# Substitutions in a nanobody against a DUF2867 protein

The target is a DUF2867 domain-containing protein from Actinomycetota.

Target sequence: MEQLSYIDEHVIRIDAPPSRVWDGLRHYVDGFLRSAEHNALGFLLGARPRAGFAIGGVDPEMQLTLTGQHRFSRYELVFELAEARDGGTQLRAQTYADFPGLRGRIYRALVIGTRGHVVATNHILHSVKRQIVGKH

Starting nanobody, numbered sequentially along the chain: QVQLVESGGGLVQPGGSLRLSCVASGFTISTYLINWFRQAPGKEREFVAGVRGGGSTTYYADSVKGRFTVSRDDAKNTVYLQMNSLKPEDTGVYYCKRPGDTDDLYLWGQGTQVTVSS

Backbone model:
Amino acid sequence: MEQLSYIDEHVIRIDAPPSRVWDGLRHYVDGFLRSAEHNALGFLLGARPRAGFAIGGVDPEMQLTLTGQHRFSRYELVFELAEARDGGTQLRAQTYADFPGLRGRIYRALVIGTRGHVVATNHILHSVKRQIVGKH
Amino acid sequence: QVQLVESGGGLVQPGGSLRLSCVASGFTISTYLINWFRQAPGKEREFVAGVRGGGSTTYYADSVKGRFTVSRDDAKNTVYLQMNSLKPEDTGVYYCKRPGDTDDLYLWGQGTQVTVSS
């Protein structure tokens, strides 16, 4: 059984029902994974899979789990959807990771300690929102 | 009504063990990631352990790895935290948490006090 540490989570509200948010999330993630397959940074980090993430679990309209690892970290990014009372959707991104060894601890400081992952995670969330709300 | 209720806390000496329970009512835990957090006086809440819906993946803070075990019993709608080899640093109020529903970012329990002292 894999054991990862909780890092943080972020949430946004999207003014669309869970089914539309789910479709948008899947579309964004599928496109991201395809475009990142030949990423030079992922190659240098030794990412497996090469795109940085693979889909590790799917619970339609409720949860999407992305998993991955590279030479400094093993990680999961979990997206969860919850319907708001007003018919909108809360989209959460939860980050779990492990940073083994001295090199892993240094990498954690550079990425987590500088809050770089916060910027990246929020970029993903807002990109999904823009993709859904901007497309009528 | 939707709530989480923690129990099983207490006073214990260093090296001792406690088992916490988090009982859910008003919803079923089967699809939720349920996390344990703790808060010592004057400090921020910190993640302790979590278990994903479906029961196969667990998560632990580095400070408790090897000492704590999180588990779930979906039939009893309950999540457990087995705490072994307790240290004074483990002292605090322990909360279970579910991702929030429609009006809140998180659903928290009221907490159960764990005190590790000589």
């Amino acid at each position: 059984m894999e054991q990862l540490s909780y890092i943080d989570e972020h949430v946004i509200r999207i003014d669309a029902p869970p089914s539309r948010v789910w479709d948008g999330l899947r579309h964004y993630v599928d496109g991201f994974l395809r475009s990142a397959e030949h990423n030079a940074l992922g190659f240098l980090l030794g990412a497996r899979p090469r795109a940085g993430f693979a889909i590790g679990g799917v619970d339609p309209e409720m949860q999407l789990t992305l998993t991955g690892q590279h030479r400094f970290s093993r990680y999961e990014l979990v997206f969860e959807l919850a319907e708001a009372r007003d018919g909108g959707t809360q989209l959460r991104a939860q980050t779990y990771a492990d940073f083994p060894g001295l090199r892993g601890r240094i990498y954690r400081a550079l990425v987590i300690g500088t809050r770089g992952h916060v910027v990246a995670t929020n970029h993903i969330l807002h990109s999904v929102k823009r993709q859904i709300v901007g497309k009528h | 009504q939707v709530q989480l209720v923690e129990s099983g806390g207490g006073l214990v000496q260093p090296g001792g063990s406690l088992r916490l329970s988090c009982v859910a009512s008003g919803f079923t835990i089967s699809t939720y990631l349920i996390n344990w957090f703790r808060q010592a006086p004057g400090k921020e809440r910190e993640f302790v352990a979590g278990v994903r819906g479906g029961g196969s993946t667990t998560y632990y803070a580095d400070s408790v790895k090897g000492r704590f075990t999180v588990s779930r019993d979906d039939a009893k709608n309950t999540v457990y935290l087995q705490m072994n080899s307790l240290k004074p640093e483990d002292t605090g109020v322990y909360y279970c948490k579910r991702p929030g529903d429609t009006d809140d970012l998180y659903l928290w329990g009221q907490g159960t006090q764990v005190t590790v002292s000589s």

All structures and binding effects described here come from computation, not measurement.

Design 1. After the substitution of Tyr106 to Val in CDR3, the binder is predicted to bind more loosely. A large aromatic side chain becomes a small branched one, but neither version can be placed reliably on the target, so no contact explains the loss. The starting design remains the baseline.

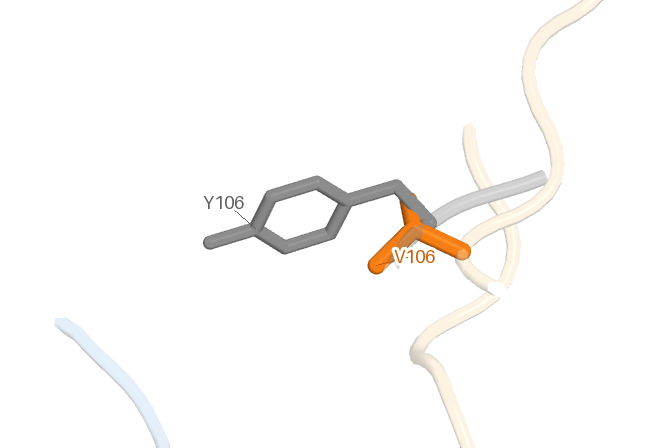
Tyr106 to Val, with the old side chain in gray and the new in orange; target residues, blue in these close-ups, are too distant to appear here. Only one of the repeated predictions is pictured each time, with dashes for its possible hydrogen bonds; a bond that most other predictions lack is treated as absent in the text.

Design 2. Tyr59 to His, applied to CDR2, yields a binder predicted to be looser than the baseline. Histidine offers a smaller, more polar ring, but the binding position is uncertain with either residue, leaving the cause open. Tyr59 stays.

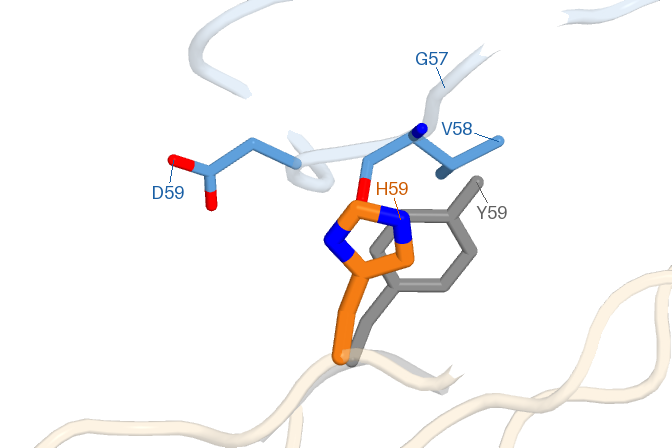
Tyr59 to His, with target Gly57, Val58 and Asp59.

Design 3. If the binder is given Gly100 to Thr in CDR3, it is expected to bind the target worse. There are no dependable contacts to compare, although a branched side chain may restrict a loop shape that glycine allows. Gly100 stays.

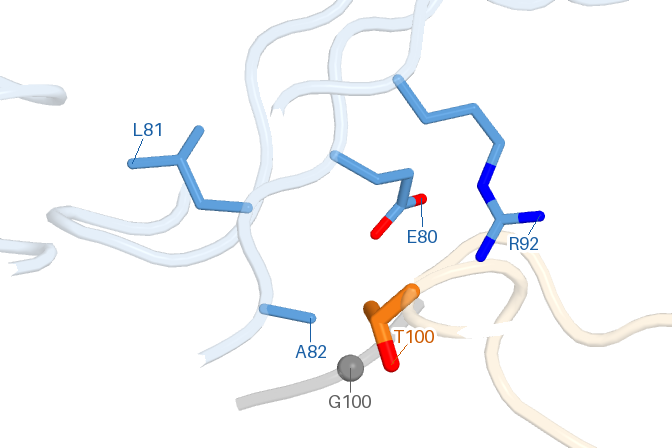
Gly100 to Thr, with target Glu80, Leu81, Ala82 and Arg92.

Design 4. For Lys97 to Arg in CDR3, predicted affinity goes down. The positive charge is preserved on a broader group, and with neither binder settling convincingly on the target, the loss is unexplained. The substitution is dropped.

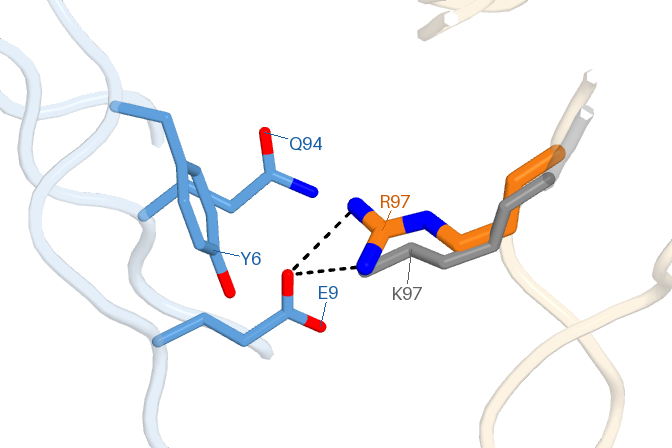
Lys97 to Arg, with target Tyr6, Glu9 and Gln94.

Design 5. If the binder takes on Tyr32 to Leu in CDR1, its modelled engagement with the target is greatly enhanced. The previously uncertain complex now has a credible arrangement, with Leu32 grazing target Asp59 and Met62. Such light contact hardly accounts for the gain, so removing the bulky ring may be what lets the binder settle. This becomes the baseline.

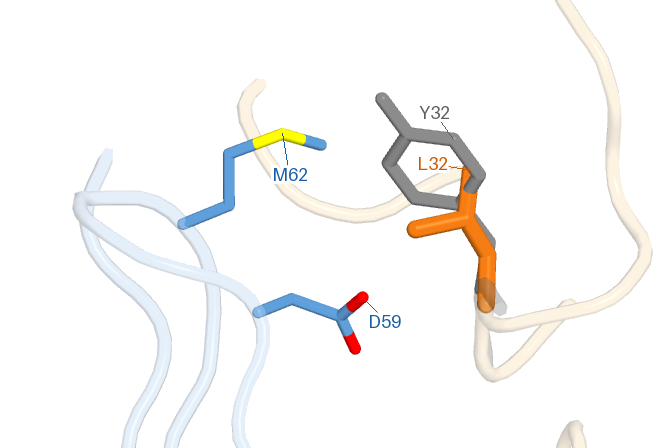
Tyr32 to Leu, with target Asp59 and Met62.

Design 6. After Asp101 to Gly in CDR3, the binder is predicted to bind more tightly. Asp101 only brushes target Ala82, whereas Gly101 makes a backbone-to-backbone hydrogen bond with target Glu83, and binder Gly100 gains another with target Leu81. Glycine's flexibility probably helps the loop lie along this strand, and shedding a negative charge near the target's glutamates may also help. The substitution is carried forward.

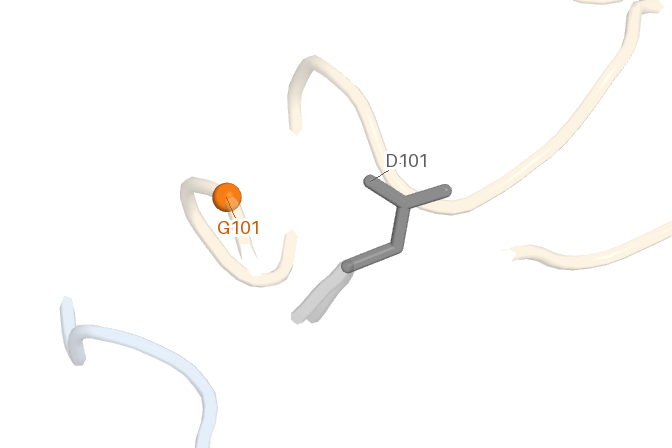
Asp101 to Gly, with no target residue near enough to be drawn.

Design 7. Gly100 to Met, applied to this baseline, yields a much looser binder in the prediction. Methionine rests against target Met62, but the backbone hydrogen bond from Gly100 to target Leu81 disappears. The new hydrophobic contact apparently cannot make up for disturbing the backbone's fit. Gly100 is retained.

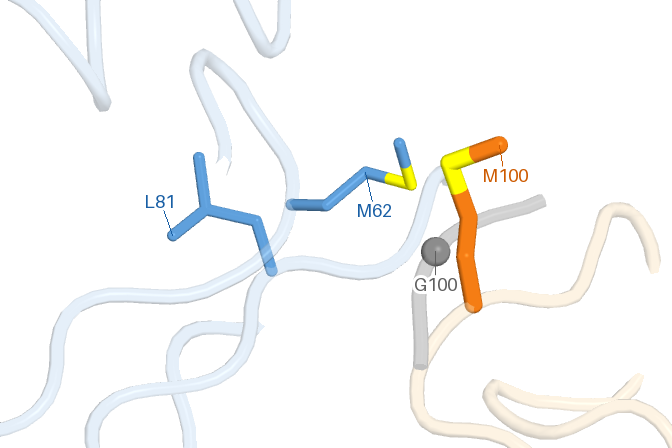
Gly100 to Met, with target Met62 and Leu81.

Design 8. If the binder is given Leu33 to Asn in CDR1, it is expected to bind the target better. Leucine makes a backbone hydrogen bond to target Gln63 and lies against target Val78. Asparagine gives up Val78, keeps that bond, and adds a second hydrogen bond and close packing with Gln63, suggesting that an amide suits this polar neighbor. Elsewhere, binder Arg52 comes to rest on target Glu76, and binder Thr57 on target Glu2. This is the new baseline.

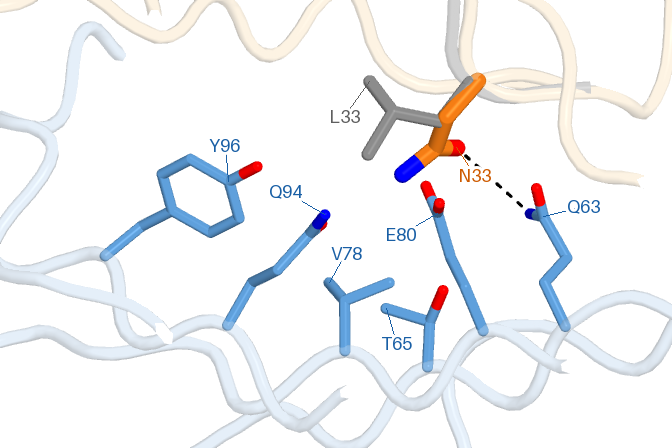
Leu33 to Asn, with target residues including Gln63, Thr65, Val78 and Glu80.

Design 9. With Gly100 to Val, computed affinity falls. In the current baseline Gly100 only skims target Met62, Leu81 and Ala82, and valine does the same. A close approach of like charges, binder Lys97 and target Arg92, even disappears, so the contacts do not explain the loss. Reduced backbone freedom is a plausible cause, and glycine stays.

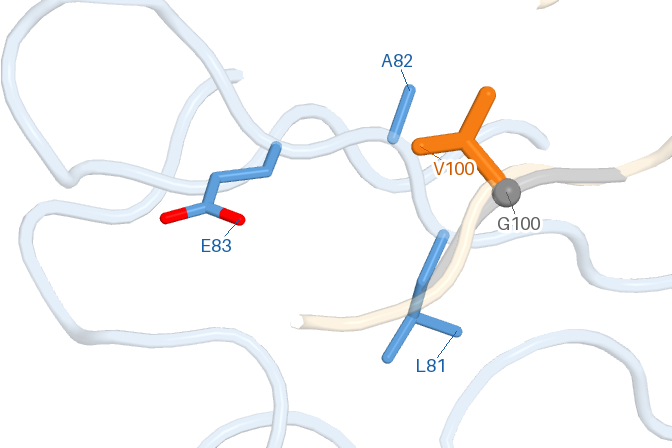
Gly100 to Val, with target Leu81, Ala82 and Glu83.

Design 10. If the binder takes on Thr31 to Leu in CDR1, its engagement is predicted to be preserved. Threonine's hydrogen bond to target Asp59 gives way to faint contact with target Asp59 and Gln63. That bond seems to contribute little, perhaps because water can replace it. The baseline is unchanged.

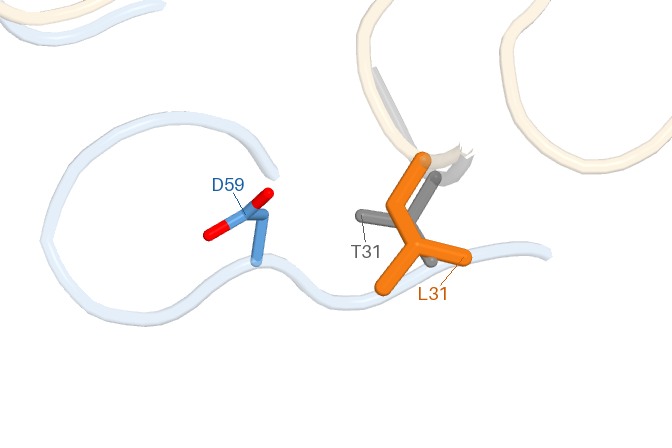
Thr31 to Leu, with target Asp59.

Design 11. After Tyr59 to Leu in CDR2, the binder is predicted to bind far more loosely. Tyr59 nestles against target Leu4, Glu76 and Tyr96 and hydrogen-bonds to Glu76, while the leucine variant has no reliable placement at all. Since histidine also fared worse earlier, the position appears to need tyrosine's combination of a broad ring and a far-reaching hydroxyl. Tyr59 is kept.

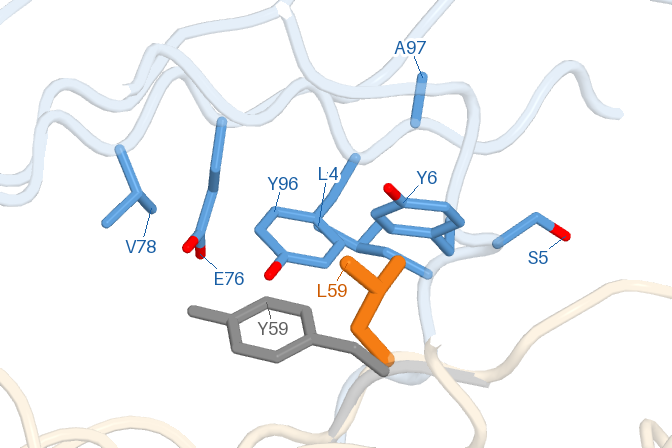
Tyr59 to Leu, with target residues including Leu4, Tyr6, Glu76 and Tyr96.

Design 12. Gly100 to Ile, applied to the baseline, is expected to yield a looser binder. Isoleucine turns glycine's glancing contact with target Met62 into real packing, but binder Arg52 loses its packing against target Glu76. Threonine, methionine, valine and isoleucine all trail glycine, which suggests that loop shape matters more here than added surface. The substitution is dropped.

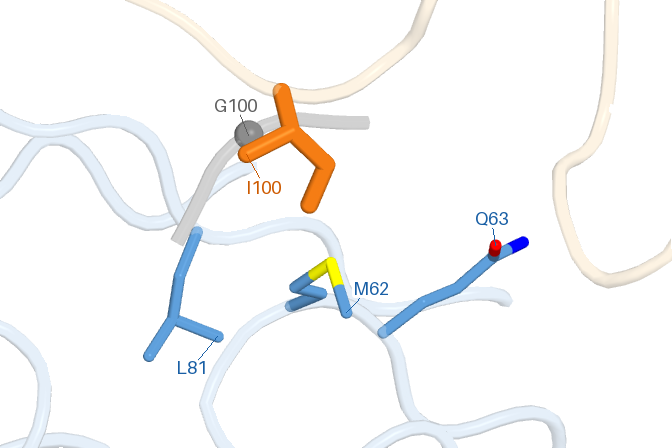
Gly100 to Ile, with target Met62, Gln63 and Leu81.

Design 13. If the binder is given Thr102 to Val in CDR3, it is expected to bind about as well as before. These similarly sized residues both scarcely reach target Glu83, so threonine's hydroxyl appears dispensable. With nothing gained, Thr102 stays.

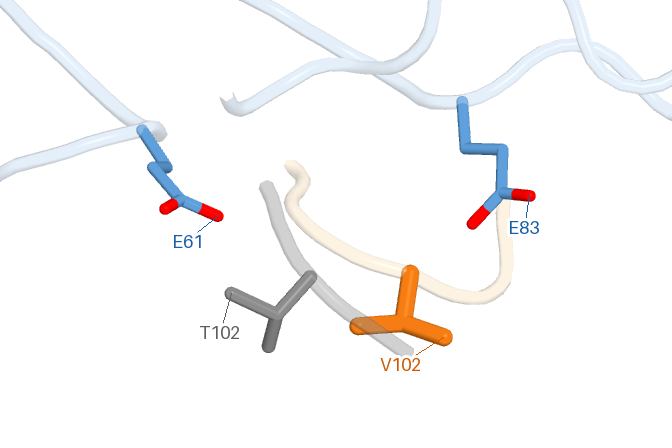
Thr102 to Val, with target Glu61 and Glu83.

Design 14. For Thr102 to Tyr, predicted affinity is essentially flat. The ring leans on target Glu83, which threonine only grazes, but covering a flexible, charged side chain probably earns little. The baseline stands.

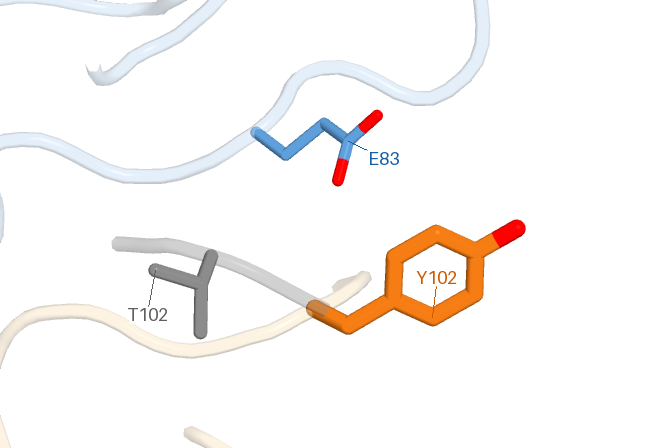
Thr102 to Tyr, with target Glu83.

Design 15. If the binder takes on Thr31 to Asn, its modelled engagement remains much the same. Although polar, asparagine loses the hydrogen bond to target Asp59 and sits at the fringe of target Asp59 and Gln63. As with leucine, this implies that the bond is optional. Thr31 is retained.

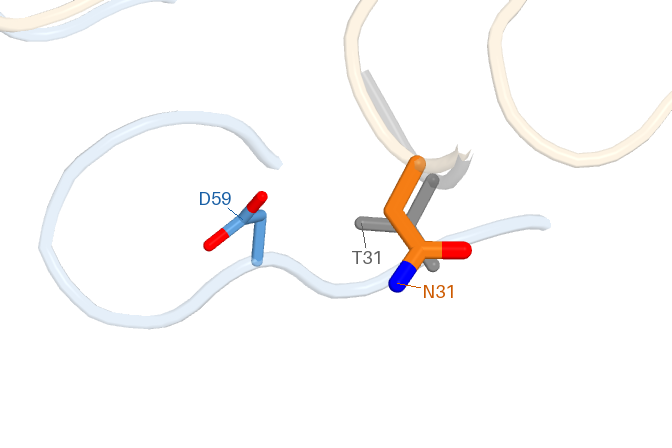
Thr31 to Asn, with target Asp59.

Design 16. After Arg98 to Ser in CDR3, the binder is predicted to bind much more loosely. Arg98 has only marginal contact with target Met62, yet with serine the binding position becomes uncertain. Direct contacts do not explain so large a loss; arginine may support the loop's shape or complement the site's acidic character. Arg98 stays.

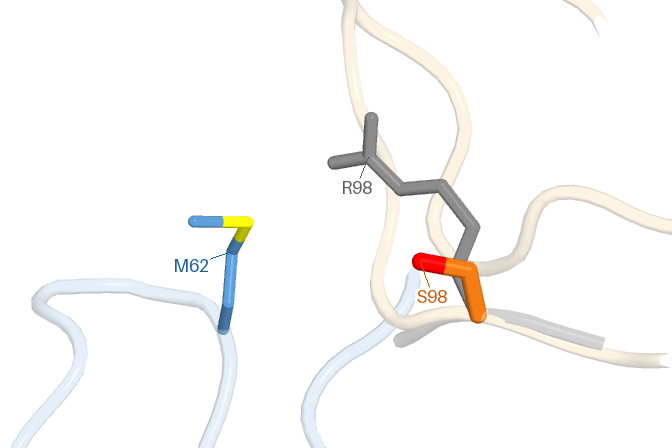
Arg98 to Ser, with target Met62.

The best overall is design 8, which combines Tyr32 to Leu, Leu33 to Asn and Asp101 to Gly. It is predicted to bind far better than the starting nanobody, through a confidently modelled interface.

Final sequence: QVQLVESGGGLVQPGGSLRLSCVASGFTISTLNINWFRQAPGKEREFVAGVRGGGSTTYYADSVKGRFTVSRDDAKNTVYLQMNSLKPEDTGVYYCKRPGGTDDLYLWGQGTQVTVSS

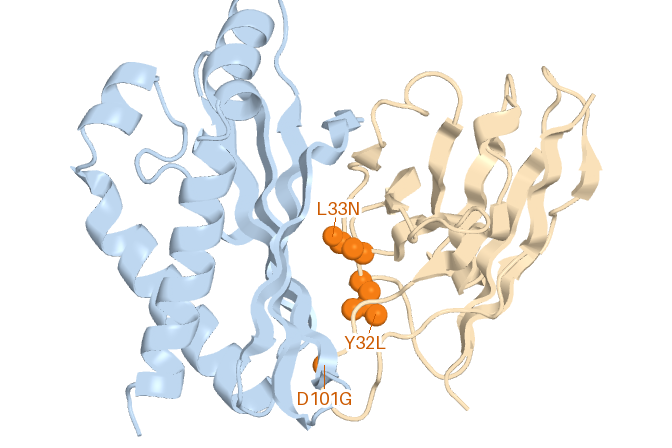
The final complex, with the target in pale blue, the binder in pale orange and the side chains that differ from the start as orange spheres.

Against this target, the predictions favor a binder that pairs its backbone with the target's N-terminal strand: binder Thr58 bonds to Glu2 and Leu4, and binder Tyr60 to Leu4 and Tyr6. Between them, position 59 prefers tyrosine, which both packs and hydrogen-bonds to target Glu76. Binder Phe47 lies against target Tyr6 and Tyr96, while binder Arg52, Asp62 and Lys97 form salt bridges with target Glu76, Arg108 and Glu80, respectively, though no design isolates the worth of these contacts.

Near target Met62 and Gln63, the predictions favor leucine over tyrosine at binder position 32 and a hydrogen-bonding asparagine at 33. In CDR3 they favor arginine at 98 and glycines at 100 and 101, probably for loop shape more than for any lasting contact. Positions 31 and 102 tolerate the substitutions tried without benefiting. The changes to avoid most are adding bulk at 100, replacing Tyr59 and shortening Arg98 to serine.